# Mutational analysis of a minibinder against Elongin-B

Target, Elongin-B: MDVFLMIRRQKTTIFTDAKENTTVAELKRMIEGILKVQPVDQRLYNQDNDVMEDDSTLQDYGVTVSTAKAQAPAQLGLTFRNEVGDFETLDMTPYSAPPDLPEVMKNQEASNGQEQVA

Starting binder: GEESEEEEENNIYFPTPYDGDKDGGSVTVNAETYEEFMNVLEKRKEILKKKKASKRALRILEVMVSAFRKEYGSGNPEVQKLIKEALEAIKQQ

The predicted pose of the binder on its target:
């Protein structure tokens, strides 16, 4: 039973798979293999920003084969412990958006809405 | 020979994109802007034309492309074209 994950921290995104019954601790060990940070220095967050406990499974936090599909992976947050031992601020902001079509082309369909004060 | 000589480094970090590894073809993207992400995707498309990847690595790369399409895909024809080309490159492995 494969679930698909998008794990975000700051400028880093990890795309990977797991099982519904994968524990949070196991996921942190996978992250350790990639990012070289020990699990004790990691904090994972589900899409509701709940801190995910090591002994719980992905399924316990709503990550299932029906919600975490390859075309729509579950997004998890990740923070690391900083130099003084506190966890950093969670950064789950999307990447910057691409520019839209040139304004001339947009005038044909949305001329009334975006730039108006009214 | 010649297929590996123009190897390049970018913001995508495959821990081990080949078959049989413990990280299973996870895709790590280190990018904060749309342009950085698009450059990474273009480089990966070109690498796939030259180099076989494992089935798991291809599936995870498809996950990356799908997530990127969901995030950026509706407003820009250049983005839509590159996403389509990346998906075709993945399928042709």
């Amino acid at each position: 039973m494969d679930v698909f994950l998008m794990i975000r921290r700051q400028k880093t995104t990890i795309f990977t798979d797991a099982k519904e019954n994968t524990t949070v601790a196991e996921l942190k060990r996978m992250i350790e293999g990639i990012l070289k940070v020990q699990p004790v220095d990691q904090r994972l967050y589900n899409q509701d920003n709940d801190v995910m406990e090591d002994d719980s499974t992905l399924q316990d936090y709503g990550v299932t084969v029906s919600t975490a599909k390859a075309q729509a992976p579950a997004q998890l947050g990740l923070t690391f412990r900083n130099e003084v031992g506190d966890f950093e601020t969670l950064d789950m902001t999307p990447y910057s958006a691409p520019p839209d079509l040139p304004e001339v082309m947009k005038n044909q369909e949305a001329s009334n809405g975006q730039e108006q004060v009214a | 020979g010649e297929e590996s000589e123009e190897e390049e480094e970018n913001n995508i970090y495959f821990p081990t994109p080949y078959d049989g590894d413990k990280d299973g073809g996870s895709v790590t993207v280190n990018a904060e802007t749309y342009e950085e992400f698009m450059n990474v995707l273009e480089k990966r498309k070109e690498i796939l034309k030259k180099k076989k990847a494992s089935k798991r690595a291809l599936r995870i790369l498809e996950v990356m492309v799908s997530a990127f399409r969901k995030e950026y895909g509706s407003g820009n024809p250049e983005v839509q074209k590159l996403i389509k080309e990346a998906l075709e490159a993945i399928k042709q492995q």

All structures and binding outcomes described here are computed predictions, and none has been measured experimentally.

## 1. Mutant A31S/Y72W/P77V

A31S/Y72W/P77V appears detrimental to predicted binding. In the starting binder, loop residue A31 forms a backbone hydrogen bond with target K11, Y72 in helix 2 lies along target Y95 to P98, and P77 in helix 3 rests on target L101. The mutant cannot be placed reliably on the target, so the damaging change is unidentified. The starting design remains the running best.

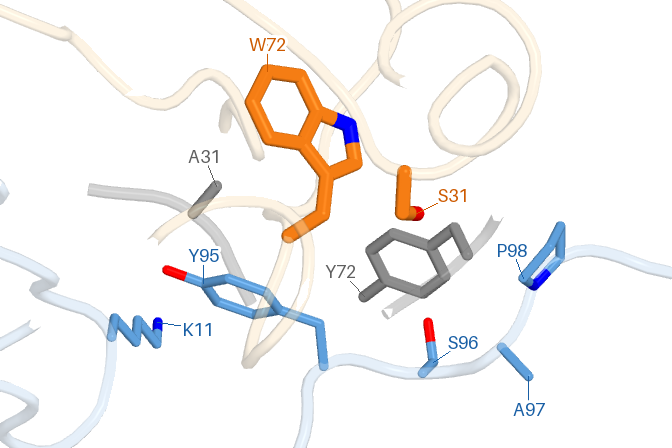
Y72W and A31S laid onto the earlier pose, with old side chains gray, new ones orange, and target K11 and Y95 to P98 blue. Each close-up shows one of several predicted models, with close polar atoms joined by dashes; the text follows the consensus of the predictions, so the two can differ.

## 2. Mutant Y13T/T28K/A67V

Taken together, Y13T/T28K/A67V appears to favor binding in the model and becomes the running best. In the binder's strand, T28 only grazes the target, whereas the longer K28 lies against target T12, I34 and L35. In helix 2, V67 keeps alanine's contact with target F15 and adds M6 and P73. Binder loop position 13 makes no lasting contact in either form. Fuller nonpolar packing, including that of the lysine's hydrocarbon stem, plausibly explains the gain, although the pose shifts and no mutation is isolated.

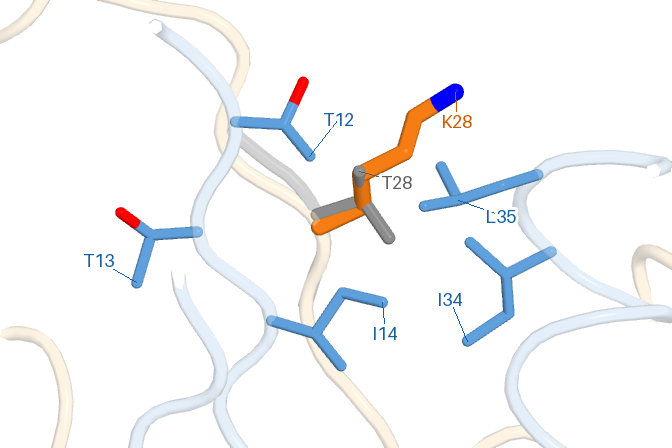
T28K beside target T12, T13, I14, I34 and L35.

## 3. Mutant F37Y/R59Q

The complex bearing F37Y/R59Q is predicted to be far looser than with the running best. Y37 in binder helix 1 adds a hydrogen bond to target Y95. Q59 in helix 2 still touches target F4 but gives up arginine's salt bridges to D2 and D17, and the pose moves. The lost charge pairing may outweigh the new bond.

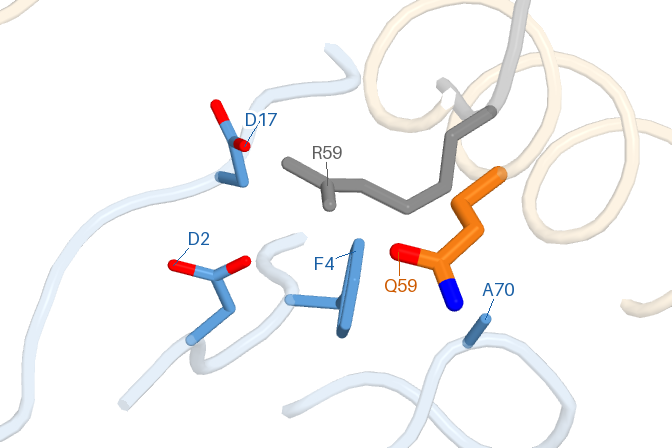
R59Q with target D2, F4, D17 and A70.

## 4. Mutant K28S/V29T

With K28S/V29T, predicted binding suffers severely. Both positions belong to the binder's strand, where K28 covers target T12, I34 and L35, and V29 pairs with the backbone of target T13 while touching F15. No dependable pose emerges, but shortening one side chain and making the other more polar could weaken the packing around the paired strands.

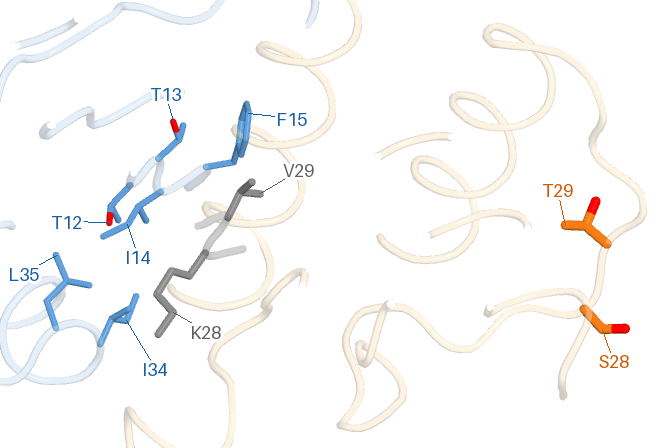
K28S and V29T laid onto the earlier pose, near target T12 to F15, I34 and L35.

## 5. Mutant E36L/R59Q/M64I

The prediction for E36L/R59Q/M64I is that binding is sharply down. In the running best, E36 in helix 1 forms a salt bridge with target K11, R59 pairs with target D2 and D17, and M64 in helix 2 contacts target F15. The mutant's placement is uncertain. A second setback involving R59Q suggests that this charge matters, though other mutations accompany it both times.

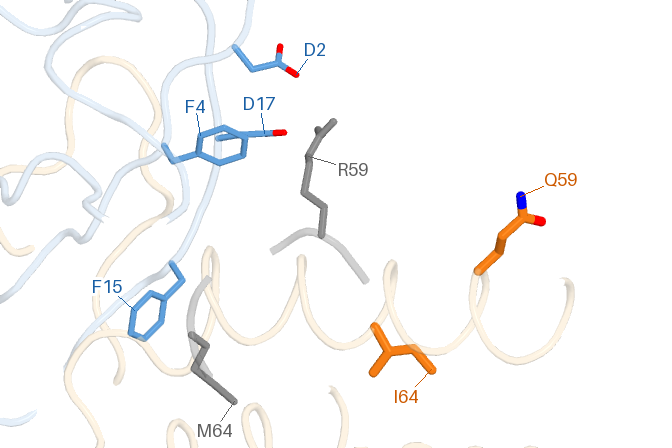
R59Q and M64I on the earlier pose, with target D2, F4, F15 and D17.

## 6. Mutant Y34H/R59F/I60V

Next to the running best, the Y34H/R59F/I60V mutant is predicted to bind much worse. Beforehand, binder Y34 in helix 1 rests on target P98 and P99, and I60 in helix 2 on target F15 and T16. The model settles on no clear arrangement. Both side chains shrink, and phenylalanine cannot replace the salt bridges of R59, so any of the changes may contribute.

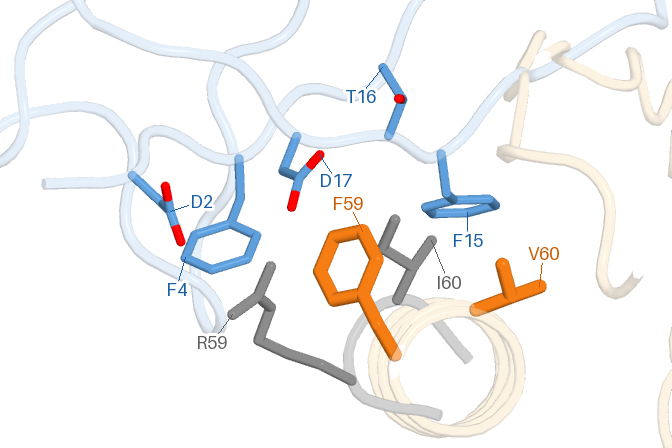
R59F and I60V on the earlier pose, with target D2, F4 and F15 to D17.

## 7. Mutant V27I/Y72F

V27I/Y72F appears beneficial to predicted binding and is carried forward. In the binder's strand, I27 preserves both the backbone pairing and the packing with target F15. Binder F72 stays against target Y95, A97 and P98 but loses tyrosine's contact with S96, including a hydrogen bond. The hydroxyl therefore seems dispensable, although the contacts do not explain the improvement.

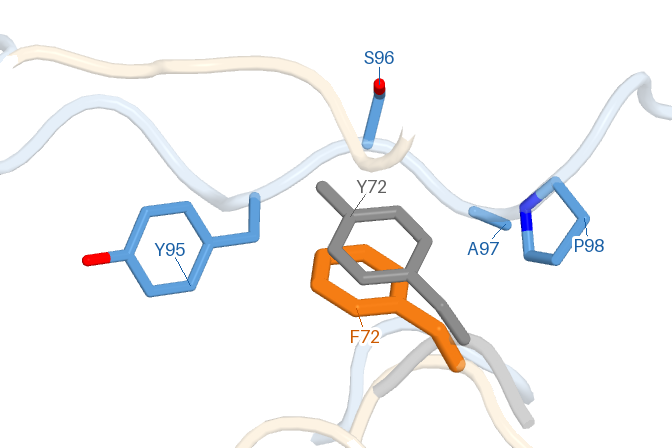
Y72F alongside target Y95, S96, A97 and P98.

## 8. Mutant A31D/V63F/E71H

Taken as a set, A31D/V63F/E71H appears to disfavor modelled binding strongly. In helix 2 of the running best, V63 fits among target F4, A70 and P73, and E71 leans on target Y95. Phenylalanine may be too large for the valine's site. Without a trustworthy pose, however, this cannot be separated from the effects of E71H or of A31D in the loop by target K11.

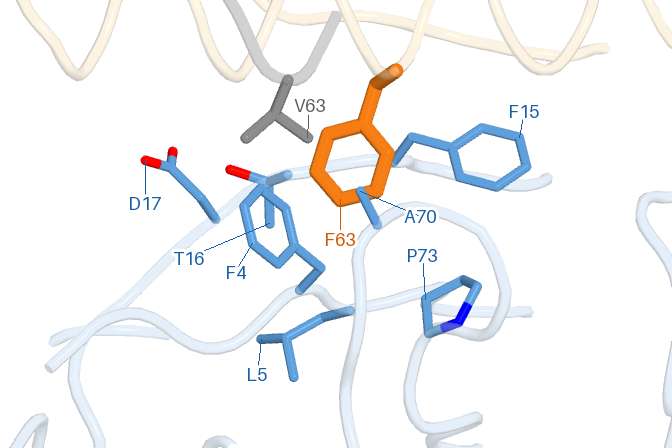
V63F among target residues including F4, F15, A70 and P73.

## 9. Mutant I60F/F72N

The complex bearing I60F/F72N is expected to be much looser than with the running best. Binder I60 sits on target F15 and T16, and F72 on target Y95, A97 and P98, but the contacts of their replacements cannot be assigned. A ring at 60 may crowd the interface, while a small polar amide at 72 probably removes useful nonpolar surface.

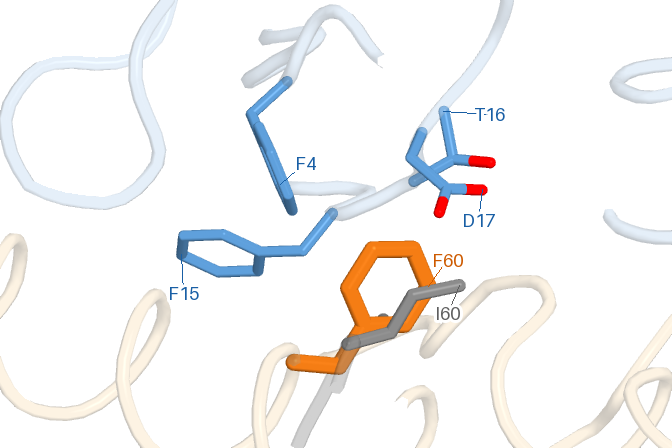
I60F with target F4, F15, T16 and D17.

## 10. Mutant S26Y/R59F

In the case of S26Y/R59F, computed binding suffers heavily. S26 in the binder's strand hydrogen-bonds to target T16, and R59 at this stage touches F4 without steady salt bridges. The mutant finds no convincing pose. Broken salt bridges are thus an incomplete explanation, and the bulk of tyrosine or the loss of positive charge near the target's acidic residues may be involved.

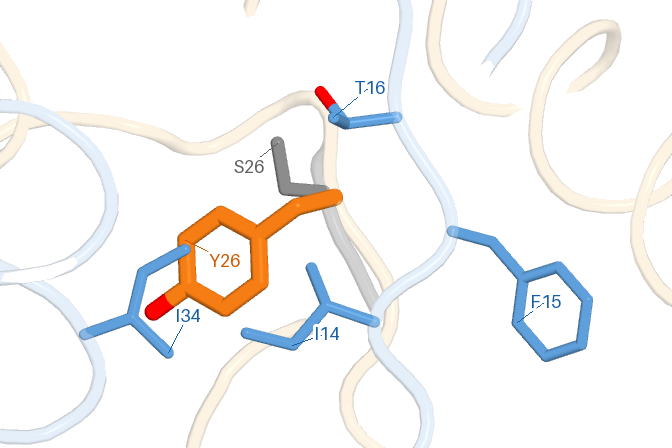
S26Y near target I14, F15, T16 and I34.

## 11. Mutant Y18R/D19Y/K70L

The call for Y18R/D19Y/K70L is that predicted binding is down. Binder loop residue Y18 lies against target I34, whereas R18 brings a positive charge close to target K36. Binder Y19 gains contact with target R29, and L70 in helix 2 loses lysine's marginal contact with target Q71 and A72. Exchanging nonpolar packing for charge repulsion at 18 is a plausible cause.

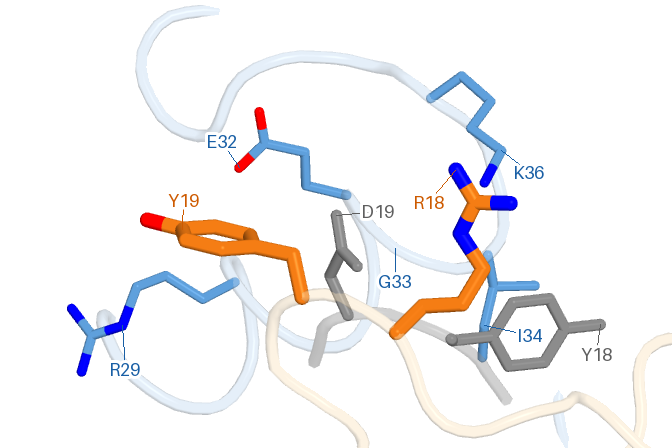
Y18R and D19Y with target R29, I34, K36 and their neighbors.

## 12. Mutant Y18F/I60L/E71P

Compared with the running best, the Y18F/I60L/E71P mutant is modelled as binding far worse. The original binder residues contact target I34, F15 and T16, and Y95, respectively, and the mutant's position is unresolved. Proline lacks a backbone amide hydrogen and may distort helix 2, so the result says little about the two conservative mutations.

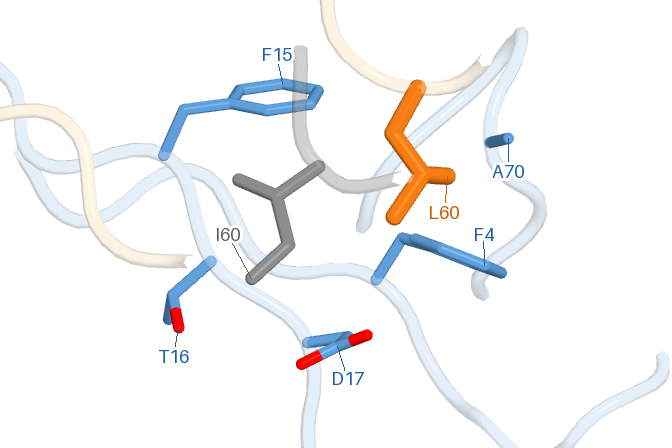
I60L with target F4, F15 to D17 and A70.

## 13. Mutant K70L/F72R/N76E

K70L/F72R/N76E appears highly detrimental to predicted binding. Binder R72 retains none of phenylalanine's packing against target Y95, A97 and P98. The other binder positions are peripheral: L70 still brushes target Q71, and loop residue E76 loses only a faint contact with P98. Removal of the ring at 72 is the likeliest cause, consistent with the mutant containing F72N.

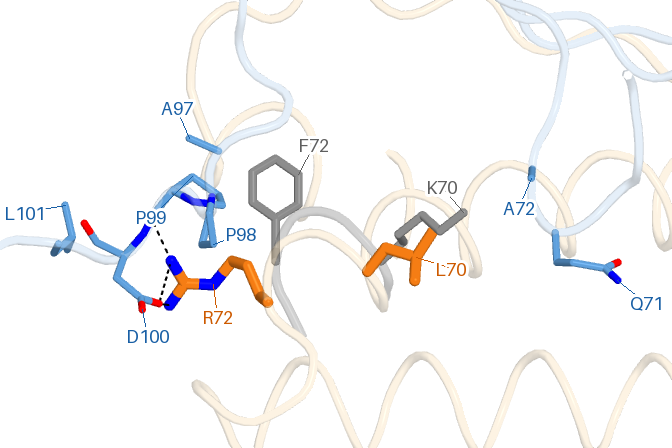
F72R and K70L with target Q71, A72 and A97 to L101.

## 14. Mutant S26L/A31V/E32V

Taken as a whole, S26L/A31V/E32V appears to favor computed binding and becomes the running best. Binder L26 trades serine's hydrogen bond for packing against target I14, T16, M30 and I34, while the backbone of neighboring G25 now bonds to T16. In the binder's loop, V31 loses the backbone bond to target K11, but V32 keeps its predecessor's contacts with K11, T93 and S96 and adds Y95 and further backbone bonding to S96. Greater nonpolar burial probably outweighs some packing lost elsewhere at target F15 and Y95, though the credit cannot be divided.

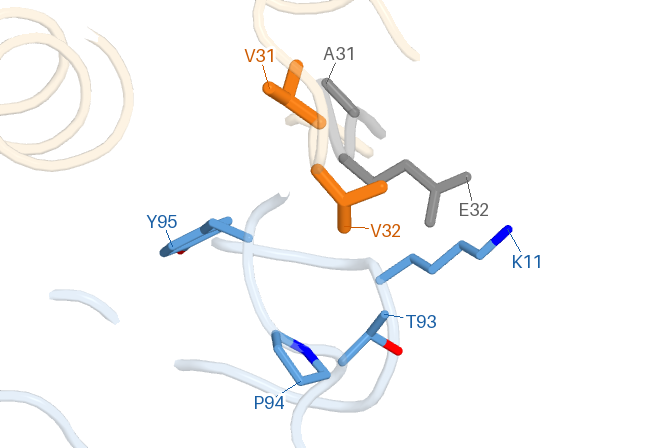
E32V and A31V with target K11, T93, P94 and Y95.

## 15. Mutant G25V/Y34P

The complex bearing G25V/Y34P is predicted to be about as tight as with the running best, which is retained. V25 in the binder's loop keeps the bond to target T16, as a backbone interaction can. Binder P34 gives up tyrosine's contact with target P99, and binder N76 and V79 also let go of that residue. The contacts at P99 therefore seem to contribute little, unless another effect compensates.

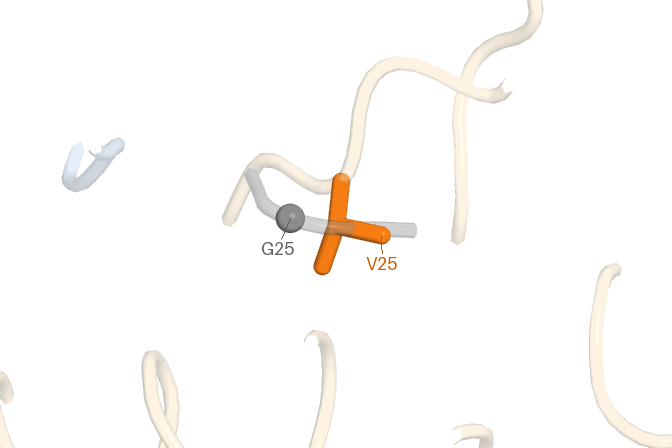
G25V, with no target residue close enough to be drawn.

## 16. Mutant I12L/P15F/P17R

With I12L/P15F/P17R, modelled binding suffers greatly. None of these binder loop residues has a lasting target contact beforehand. The new phenylalanine reaches target I34, but the pose shifts, and binder Y18, G25 and L26 lose contacts with target M30, T16 and I14, respectively. The prolines may hold the loop in a shape that supports the adjoining interface.

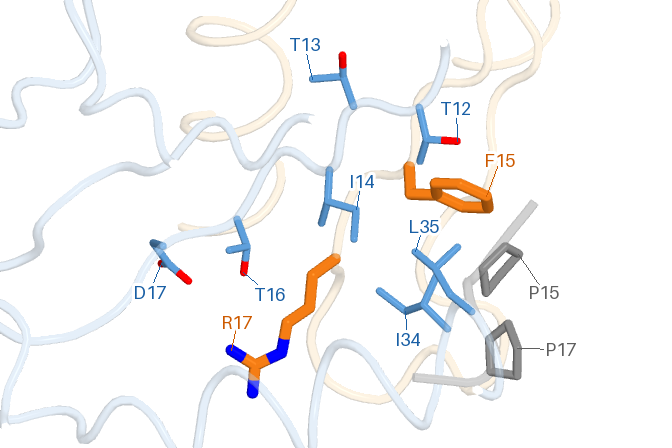
P15F and P17R, with the old binder laid onto the new pose, near target T16, D17, I34 and L35.

## 17. Mutant I27F/V29E/V32L

The prediction for I27F/V29E/V32L is that binding is steeply down. Binder F27 and E29 lose the backbone hydrogen bonds to target F15 and T13, and L32 loses those to S96 while still touching K11 and T93. A bulky ring and a charge in the strand probably disturb its pairing with the target, although the loop mutation may share the blame.

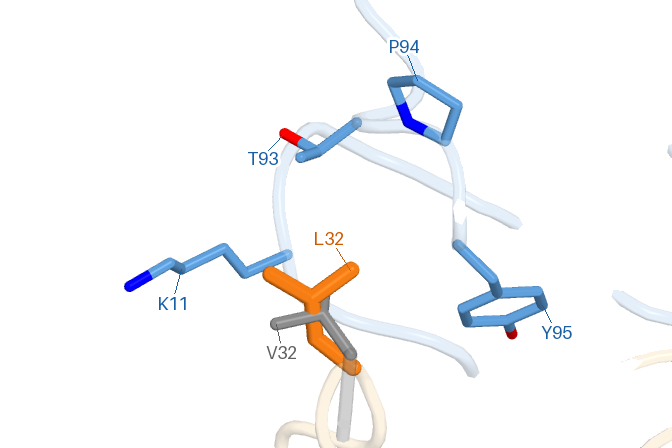
V32L with target K11, T93, P94 and Y95.

## The resulting design and the preferences of Elongin-B

The best design overall is mutant 14, which carries Y13T/S26L/V27I/T28K/A31V/E32V/A67V/Y72F. It is predicted to bind far better than the starting binder, and its interface is modelled with confidence.

Final sequence: GEESEEEEENNITFPTPYDGDKDGGLIKVNVVTYEEFMNVLEKRKEILKKKKASKRALRILEVMVSVFRKEFGSGNPEVQKLIKEALEAIKQQ

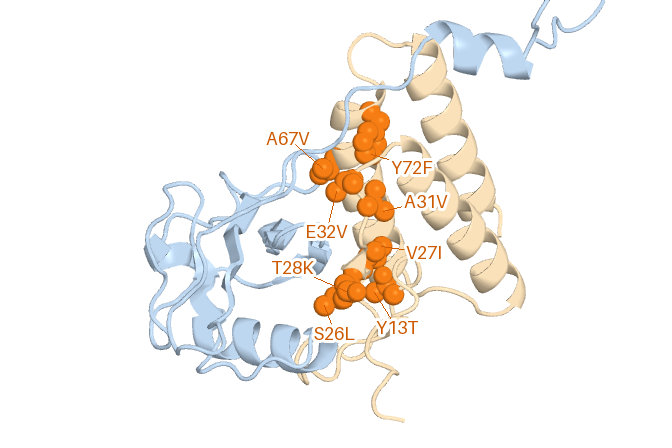
The final complex, with the target pale blue, the binder pale orange, and side chains that differ from the start as orange spheres.

Because every mutant combines mutations, preferences at single positions are inferences. The predictions favor a binder strand whose backbone pairs with target F15 and T13 through positions 27 and 29, with isoleucine or valine side chains. Beside these, leucine at 26 and a long side chain such as lysine at 28 cover the target patch formed by I14, M30, I34 and L35.

On binder helix 2, they favor medium-sized nonpolar residues (I60, V63, M64 and V67) over target F4, M6, F15 and P73, bordered by R56 and R59 facing target D17 and D2. The target segment around Y95 and S96 is best served by valine at binder position 32 and phenylalanine at 72, whereas contact with target P99 seems optional.

The predictions argue against aromatic bulk at binder positions 26, 27, 60 and 63, polar residues at 29 or 72, and loss of R59. They also discourage positive charge near target K36, proline within helix 2, and replacement of the binder's loop prolines at 15 and 17.